# Interface mutations in a minibinder against a Phaeodactylibacter transposase family protein

The target is a transposase family protein from Phaeodactylibacter sp., possibly a single domain of it.

Target sequence: MRTEHFFAQLLQLEKPYSVSSVKYDQGPKGQIMSVAVEIEIEKDYRPPTEPGVKVSRHDVEKRAWRHLDLFQYPCYLHCAVPKFKYDDGHKQWYKTMEVPWARAQSGFTLLFEHLVMSLLEVHGCPAQVAQSIKEYPQRV

Starting binder: NSPAIKIIKRLGRRFRRALRKAKKKRKKKDDEGEEEDEEELFDLLQQILKELRKFLKEGKKKGIYETIQLFQEVASEMFEFLIEEELNQ

The predicted pose of the binder on its target:
């Protein structure tokens, strides 16, 4: 699908990431209201570890990020992000995989964050920025 | 002011010219060279992305909004071109 290739290039996705589908939320007259890009991670992917450290997939968290709008269409990325369990024989710890398009624990892509930061420098308050991008002020 | 913004604007103009060529062929239902035209569009998009990343890496705040808007315009035009054909399949 050429649209899936387009988003893979736009996000510069490489292994273990790929676009699995592009879905459109449509209104009553069939008009596209938003775009959802489904990103998948190779099921057998494991992060690199130090010798003596075992890694396994512990859990998966479904997350979404707002990306730059395409004209009037809000664009969202969706991914089931794995949480890995590490074990060195003495202790266990967990780490959620960091995705290349967003900062940890952010609901926005890096490009969207750059847009928001540039608008904040112009407007100087989150309420005006939220109105410009149609988001709740607390998310700005 | 920044060399990256000037380069991105130049690439943007090249992208729009290539897109108009591809749209004209589609309107005439001429699919000769369609793969080459599409490859050129994707190549230009990648060049713009490369220059945008350079600009963002510099950490300069001047011109970020204008540059991201230019990228959004290019990406939006490419998206519309692709969905028009995909939704007609």
């Amino acid at each position: 699908m050429r649209t899936e290739h387009f988003f893979a290039q736009l996000l510069q996705l490489e292994k273990p990431y790929s676009v699995s589908s592009v879905k459109y939320d449509q209104g009553p007259k069939g008009q596209i209201m938003s775009v959802a890009v489904e990103i998948e991670i190779e099921k057998d992917y494991r992060p690199p570890t130090e010798p003596g450290v075992k890694v396994s997939r512990h859990d998966v968290e479904k997350r979404a990020w707002r990306h730059l709008d395409l004209f009037q269409y809000p664009c969202y990325l969706h991914c089931a992000v794995p949480k890995f369990k590490y074990d060195d024989g003495h202790k266990q710890w967990y780490k959620t995989m960091e995705v290349p398009w967003a900062r940890a624990q952010s609901g926005f892509t890096l490009l969207f964050e750059h847009l928001v930061m540039s608008l904040l420098e112009v407007h100087g308050c989150p309420a005006q920025v939220a109105q410009s991008i149609k988001e709740y002020p607390q998310r700005v | 002011n920044s060399p990256a913004i000037k380069i991105i604007k130049r690439l943007g103009r090249r992208f729009r010219r290539a897109l108009r060529k591809a749209k004209k062929k589609r309107k005439k239902k001429d699919d000769e060279g369609e793969e080459e035209d599409e490859e050129e569009l994707f190549d230009l998009l990648q060049q713009i992305l490369k220059e945008l990343r350079k600009f963002l890496k510099e950490g300069k705040k001047k011109g970020i909004y204008e540059t991201i808007q230019l990228f959004q315009e290019v990406a939006s035009e490419m998206f519309e071109f692709l969905i028009e054909e995909e939704l007609n399949q």

All structures and binding effects described here are computed predictions rather than measurements.

## Leu56Ile and Glu86Gln

With Leu56Ile and Glu86Gln, predicted binding is essentially unchanged from the starting design, which remains the parent. Ile56, in binder helix 2, rests against target His114 as leucine does. In helix 3, Glu86 touches target Met1 and hydrogen-bonds to Thr3 and Tyr24, whereas Gln86 only grazes Tyr24, suggesting that these bonds contribute little.

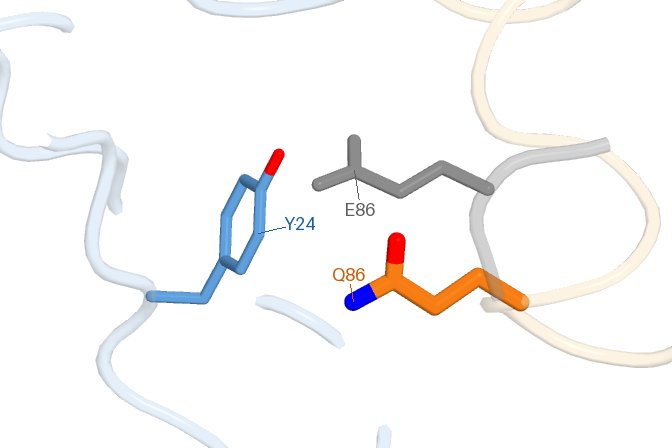
Glu86Gln near target Tyr24, with the parent laid onto the new pose, the old side chain gray, the new one orange and the target residue blue. Only one of the repeated predictions is pictured each time, with dashes for its possible hydrogen bonds; the text follows the consensus of the predictions, so the two can differ.

## Phe42Ile and Tyr65Leu

If the binder acquires Phe42Ile and Tyr65Leu, the complex is predicted to form more readily, and this variant becomes the parent. In helix 2, Phe42 covers target His5, Phe6 and Gln9, while Ile42 keeps only Gln9; nearby, binder Glu39 and Gln46 gain hydrogen bonds. In helix 3, Leu65 retains target Leu119 and exchanges Leu115 for Ser118 and Val122. Smaller aliphatic side chains may fit these helical surfaces better, although neither mutation can be credited alone.

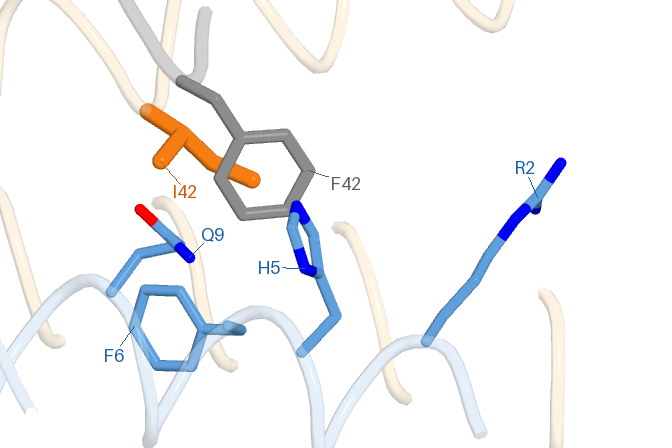
Phe42Ile with target Arg2, His5, Phe6 and Gln9.

## Glu35Asp

With Glu35Asp, the binder is expected to hold the target much as before, and the parent is kept. Neither side chain at this helix 2 position makes a lasting target contact, and the negative charge is conserved.

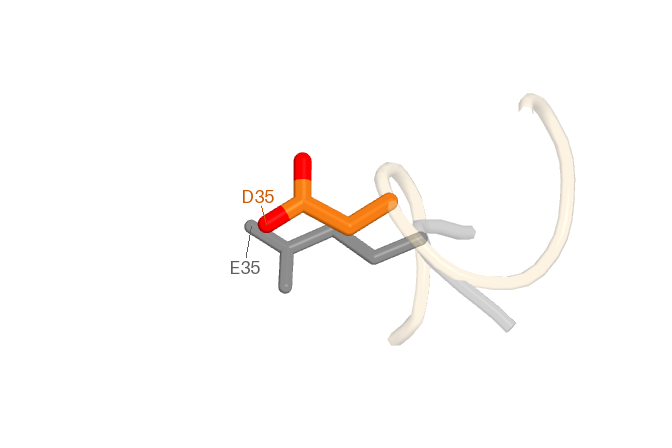
Glu35Asp, with no target residue close enough to draw.

## Met78Asp

The Met78Asp variant is predicted to bind far worse and is discarded. Met78, in helix 3, lies against target Phe6. The variant cannot be placed reliably on the target, so its contacts are unknown. A likely cause is the cost of stripping water from a carboxylate beside an aromatic ring that offers no compensating charge.

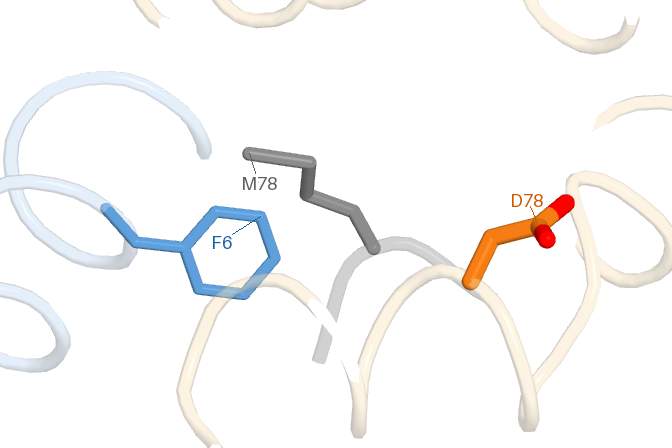
Met78Asp beside target Phe6, with the variant laid onto the parent's pose.

## Gln72Tyr and Ala75Ile

For Gln72Tyr with Ala75Ile, both in helix 3, modelled binding deteriorates sharply, and the parent stands. Gln72 contacts target Leu68 and hydrogen-bonds to the backbone of Asp69; Tyr72 gives these up to lie against target Leu70 and Leu115. Ile75 keeps alanine's contact with target Leu10 and adds Phe6 and Phe71, while binder Glu39 and Gln46 lose hydrogen bonds. Either the missing polar anchor at 72 or crowding at 75 could be responsible.

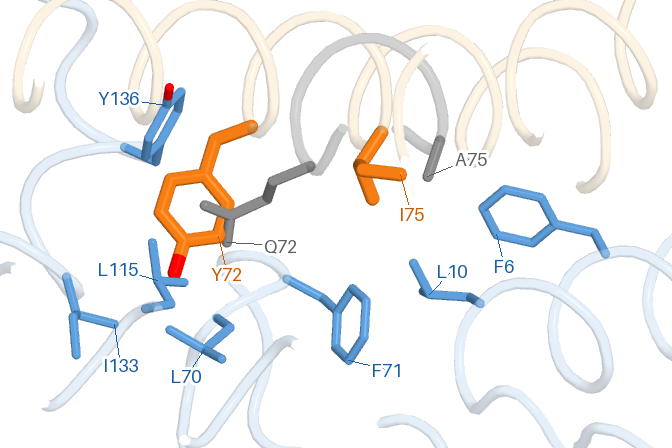
Gln72Tyr and Ala75Ile with target Phe6, Leu10, Leu70, Phe71 and Leu115.

## Gln46Gly

If the binder undergoes Gln46Gly, the complex is predicted to form about as readily, so the parent is retained. In helix 2, the glutamine's packing and hydrogen bonds with target Gln9 give way to a bond from the glycine backbone to target Gln12, which binder Arg53 now also leans on. The Gln9 interactions appear replaceable.

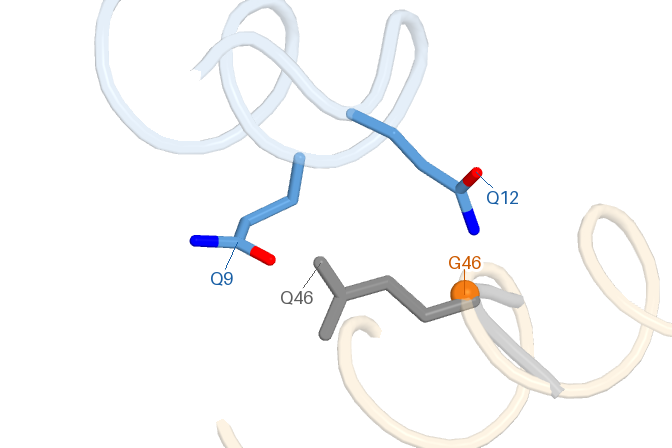
Gln46Gly with target Gln9 and Gln12.

## Glu34Asp and Leu65Ile

With Glu34Asp and Leu65Ile, the binder is expected to bind less avidly, and neither mutation is kept. The shorter Asp34, in helix 2, loses the salt bridge to target Arg2. Ile65, which branches closer to the backbone than leucine, keeps target Ser118 and Leu119 but misses Val122. Reduced reach at either position may explain the decline.

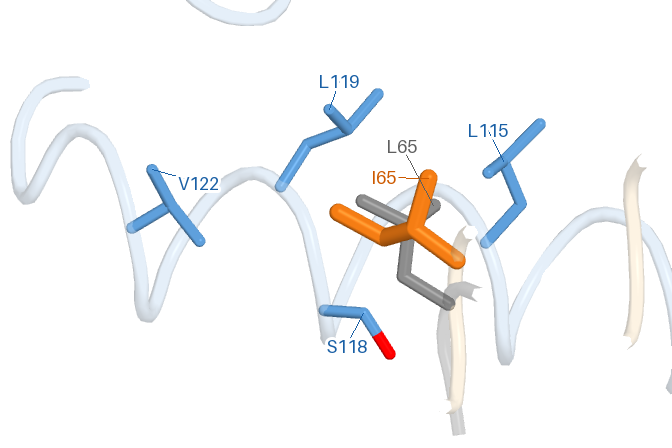
Leu65Ile with target Leu115, Ser118, Leu119 and Val122.

## Lys61Arg and Met78Thr

The variant carrying Lys61Arg and Met78Thr is predicted to bind better and becomes the parent. In the loop between helices 2 and 3, Lys61 forms a salt bridge with target Glu121, which Arg61 only brushes in this structure. Thr78 preserves the contact with target Phe6, plausibly because, unlike aspartate, it is uncharged and carries a methyl group. Elsewhere, binder Gln46 gains a hydrogen bond to target Gln12, and binder Glu77 meets target Phe71. The contacts at the mutated sites do not themselves explain the gain.

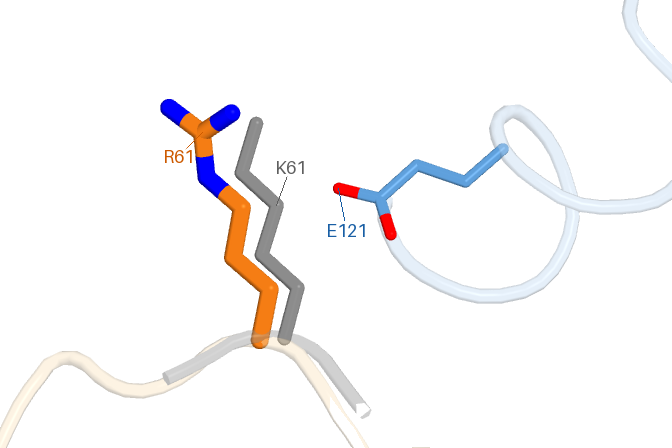
Lys61Arg with target Glu121.

## Lys50Arg and Leu56Tyr

For Lys50Arg with Leu56Tyr, both in helix 2, computed binding falls far below that of the parent, which is kept. Position 50 loses only a marginal contact with target Gln12. Tyr56 still meets target His114, but binder Leu65 loses its packing against target Ser118 and Leu119. The rigid ring may push the binder away from this target helix, though its effect is not isolated.

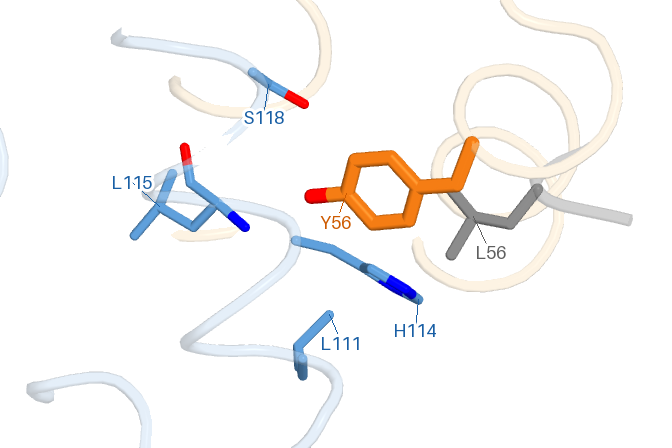
Leu56Tyr with target Leu111, His114, Leu115 and Ser118.

## Leu49Ala

If the binder undergoes Leu49Ala, the complex is expected to form more readily, and the mutation is carried forward. Alanine, like leucine, contacts target Gln12 from helix 2. Along that helix, Ile42 gains target His5, Leu52 gains target Leu111, and Gln46 trades hydrogen bonds with target Gln9 for a backbone bond to Gln12. Binder Arg53 loses a hydrogen bond to the same glutamine. The smaller side chain seems to let the helix settle more favorably against the target.

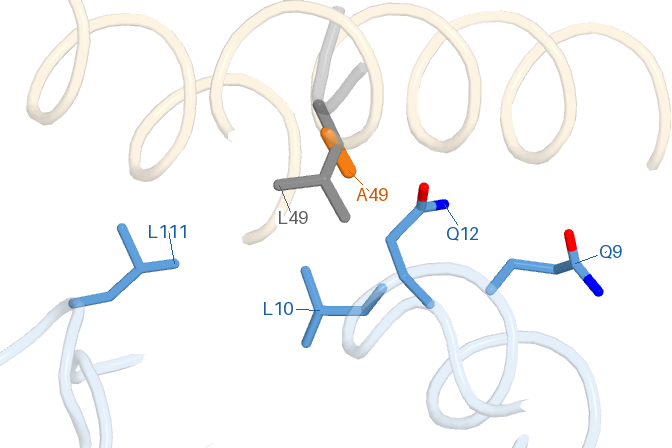
Leu49Ala with target Gln9, Leu10, Gln12 and Leu111.

## Glu86Leu

With Glu86Leu, the binder is predicted to bind much as before, and the parent stays. Glu86 only skims target Tyr24 in this parent, and Leu86 finds no stable partner, so the added hydrophobic surface apparently goes unused.

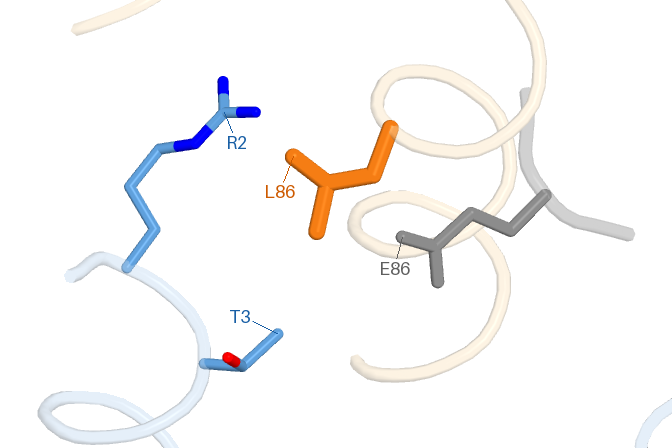
Glu86Leu near target Arg2 and Thr3, with the parent laid onto the new pose.

## Ala49Gly and Arg53His

The Ala49Gly and Arg53His variant has about the same predicted affinity and is not adopted. Gly49 scarcely reaches target Gln12. One helical turn away, Arg53 lies against Gln12 and bonds to its backbone, whereas His53 contacts target Leu111. The new packing may offset the losses, or those contacts may matter little.

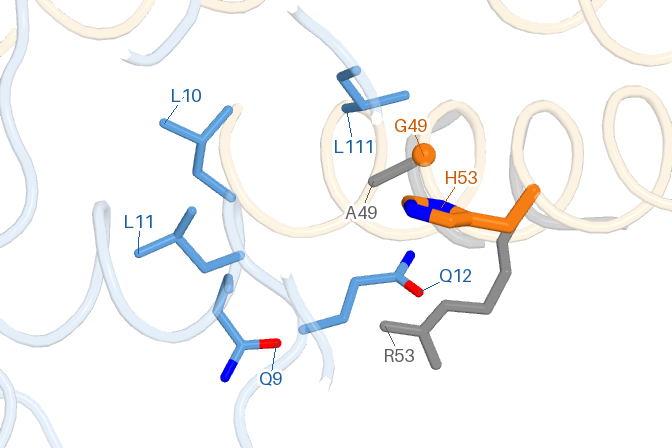
Ala49Gly and Arg53His with target Gln9, Leu10, Leu11, Gln12 and Leu111.

## Arg53Tyr and Leu56Met

For Arg53Tyr with Leu56Met, modelled binding remains about level, leaving the parent in place. Tyr53 loses the bond to the target Gln12 backbone but lies against Gln12 and Leu111. The flexible Met56 keeps target His114 and extends to Leu110 and Leu111. Wider coverage of this patch brings no evident net benefit.

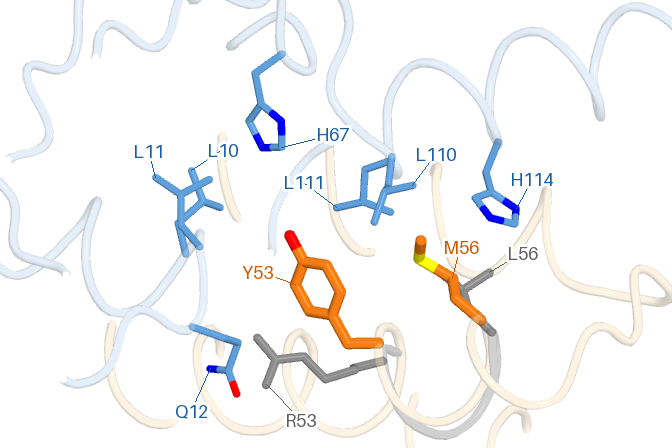
Arg53Tyr and Leu56Met with target Gln12, Leu110, Leu111 and His114.

## Ala75Trp and Glu80Arg

If the binder acquires Ala75Trp and Glu80Arg, the complex is predicted to form less readily, and both are dropped. Ala75 lightly touches target Phe6, Leu10 and Leu70. Trp75 reaches a broad patch including target Phe7, Leu10, Leu11 and Leu70 and bonds to the backbone of Leu68 and Asp69, but binder Ile68 loses target Leu68. Further along helix 3, Arg80 keeps target Phe71 but forfeits glutamate's salt bridge to Arg139. Crowding, charge reversal or both may outweigh the added contacts.

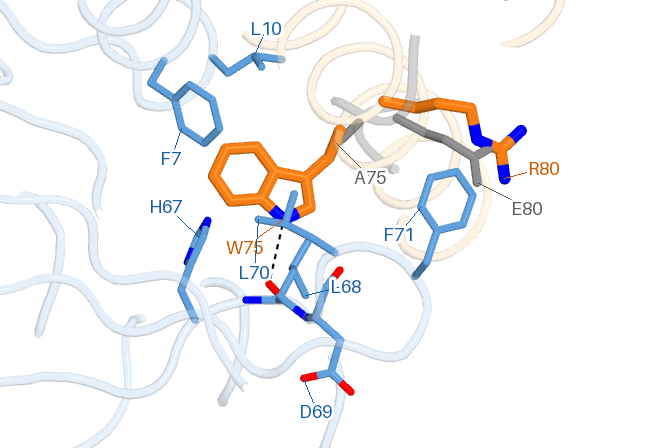
Ala75Trp and Glu80Arg with target Phe7, Leu10 and His67 through Phe71.

## Leu52Ile and Ile64Leu

With Leu52Ile and Ile64Leu, the binder is expected to bind about as avidly, and the parent is unchanged. Ile52, in helix 2, largely withdraws from target Leu111. In helix 3, Leu64 replaces a glancing contact with target Ser118 by packing against His114. Both swaps preserve size and hydrophobicity, and their effects may be small or may cancel.

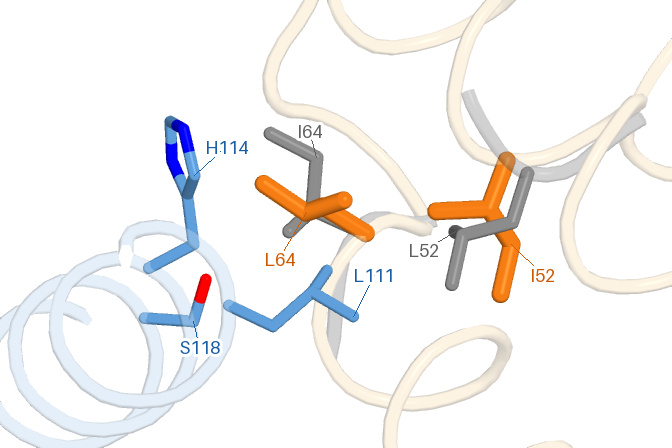
Leu52Ile and Ile64Leu with target Leu111, His114 and Ser118.

## Leu70Met and Ala75Phe

The Leu70Met and Ala75Phe variant is predicted to bind far worse and is set aside. In binder helix 3, Met70 lacks leucine's faint contact with target Tyr136. Phe75 presses against target Phe6, Phe7, Leu10 and Leu70, while binder Gln69 and Gln72 lose packing with target Tyr136 and Pro137, respectively. Together with the isoleucine and tryptophan variants, this suggests limited room at position 75. However, each includes a second mutation, and the penalty does not simply follow size.

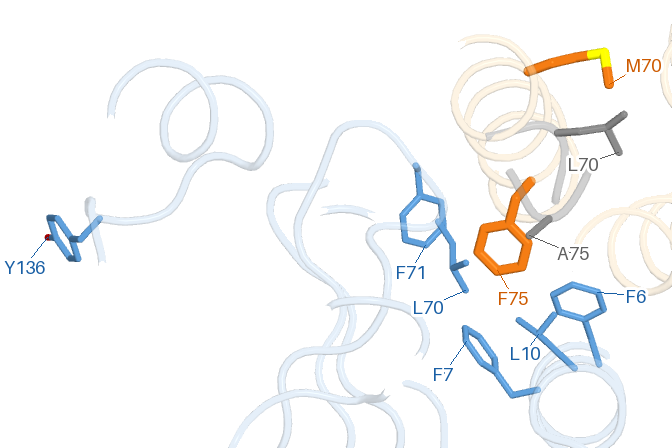
Leu70Met and Ala75Phe with target Phe6, Phe7, Leu10, Leu70, Phe71 and Tyr136.

## Gln69Leu

For Gln69Leu, computed binding stays close to that of the parent, which is retained. Gln69, in helix 3, rests on target Tyr136 and bonds to it through the binder backbone, whereas Leu69 merely grazes target Leu115. This link to Tyr136 therefore seems dispensable.

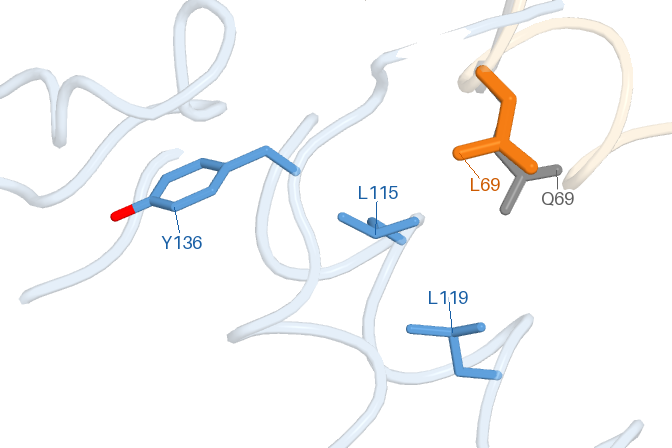
Gln69Leu with target Leu115, Leu119 and Tyr136.

## Ser76Asp and Gln89Met

If the binder undergoes Ser76Asp and Gln89Met, the complex is predicted to form less readily, and neither is kept. Ser76, in helix 3, fits against target Leu70 and Phe71 and bonds to the latter's backbone. Asp76 preserves that bond but loses Leu70. The binder's terminal residue 89 makes no persistent contact in either form, so a charge beside this hydrophobic loop is the likelier, though unproven, cause.

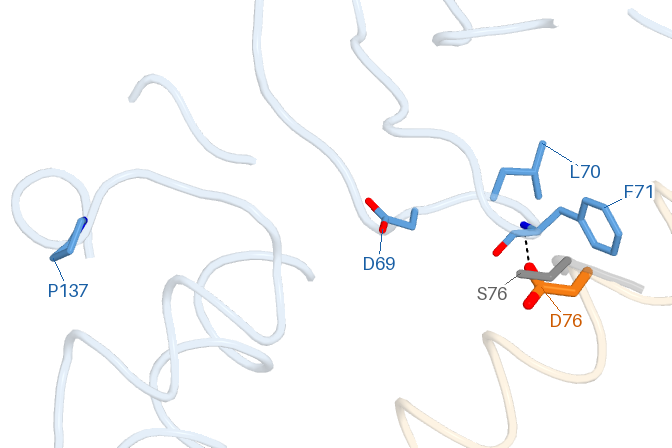
Ser76Asp with target Asp69, Leu70, Phe71 and Pro137.

## Phe42Ile, Leu49Ala, Lys61Arg, Tyr65Leu and Met78Thr combined

The best design carries these five mutations. It is predicted to bind far better than the starting binder, and its interface is modelled with confidence.

Final binder: NSPAIKIIKRLGRRFRRALRKAKKKRKKKDDEGEEEDEEELIDLLQQIAKELRKFLKEGKRKGILETIQLFQEVASETFEFLIEEELNQ

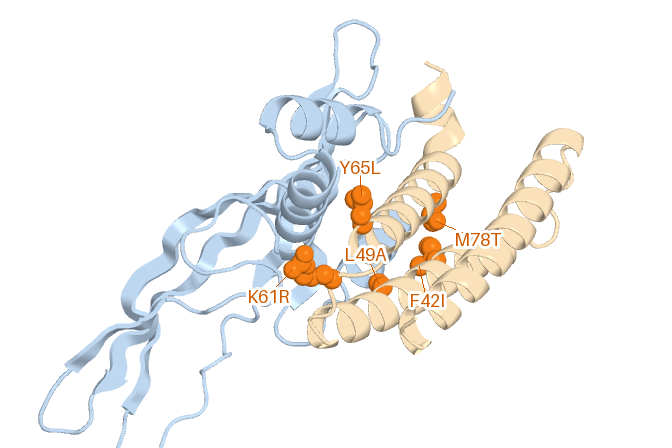
The final complex, with the target pale blue, the binder pale orange and the side chains that differ from the start as orange spheres.

The predictions favor a hydrophobic face on helix 3. Binder Phe79 sits among target Phe6, Phe7, Tyr24, Val35, Leu70 and Tyr73, while binder Ile68 and Phe71 together cover target Leu10, Leu68, Leu111, His114 and Leu115. These three positions are never mutated, so their importance is inferred from contacts alone. Around them, the favored side chains are modest in size: Ile42 and an uncharged Thr78 against target Phe6, Ala49 against target Gln12, a nonaromatic hydrophobic residue at 56 against target His114, and Leu65 against target Ser118 and Leu119.

Polar contacts complete the modelled interface. Binder Gln72 and Ser76 bond to the backbone of target Asp69 and Phe71, and binder Glu38, Arg61 and Glu80 pair with target Arg2, Glu121 and Arg139, respectively. Binder positions 35, 46, 53, 69 and 86 tolerate the substitutions tried.

The predictions most clearly disfavor aspartate at 78. On the weaker evidence of paired mutations, they also argue against enlarging Ala75, placing tyrosine at 56 or 72, adding negative charge at 76, reversing the charge at 80, and combining Asp34 with Ile65.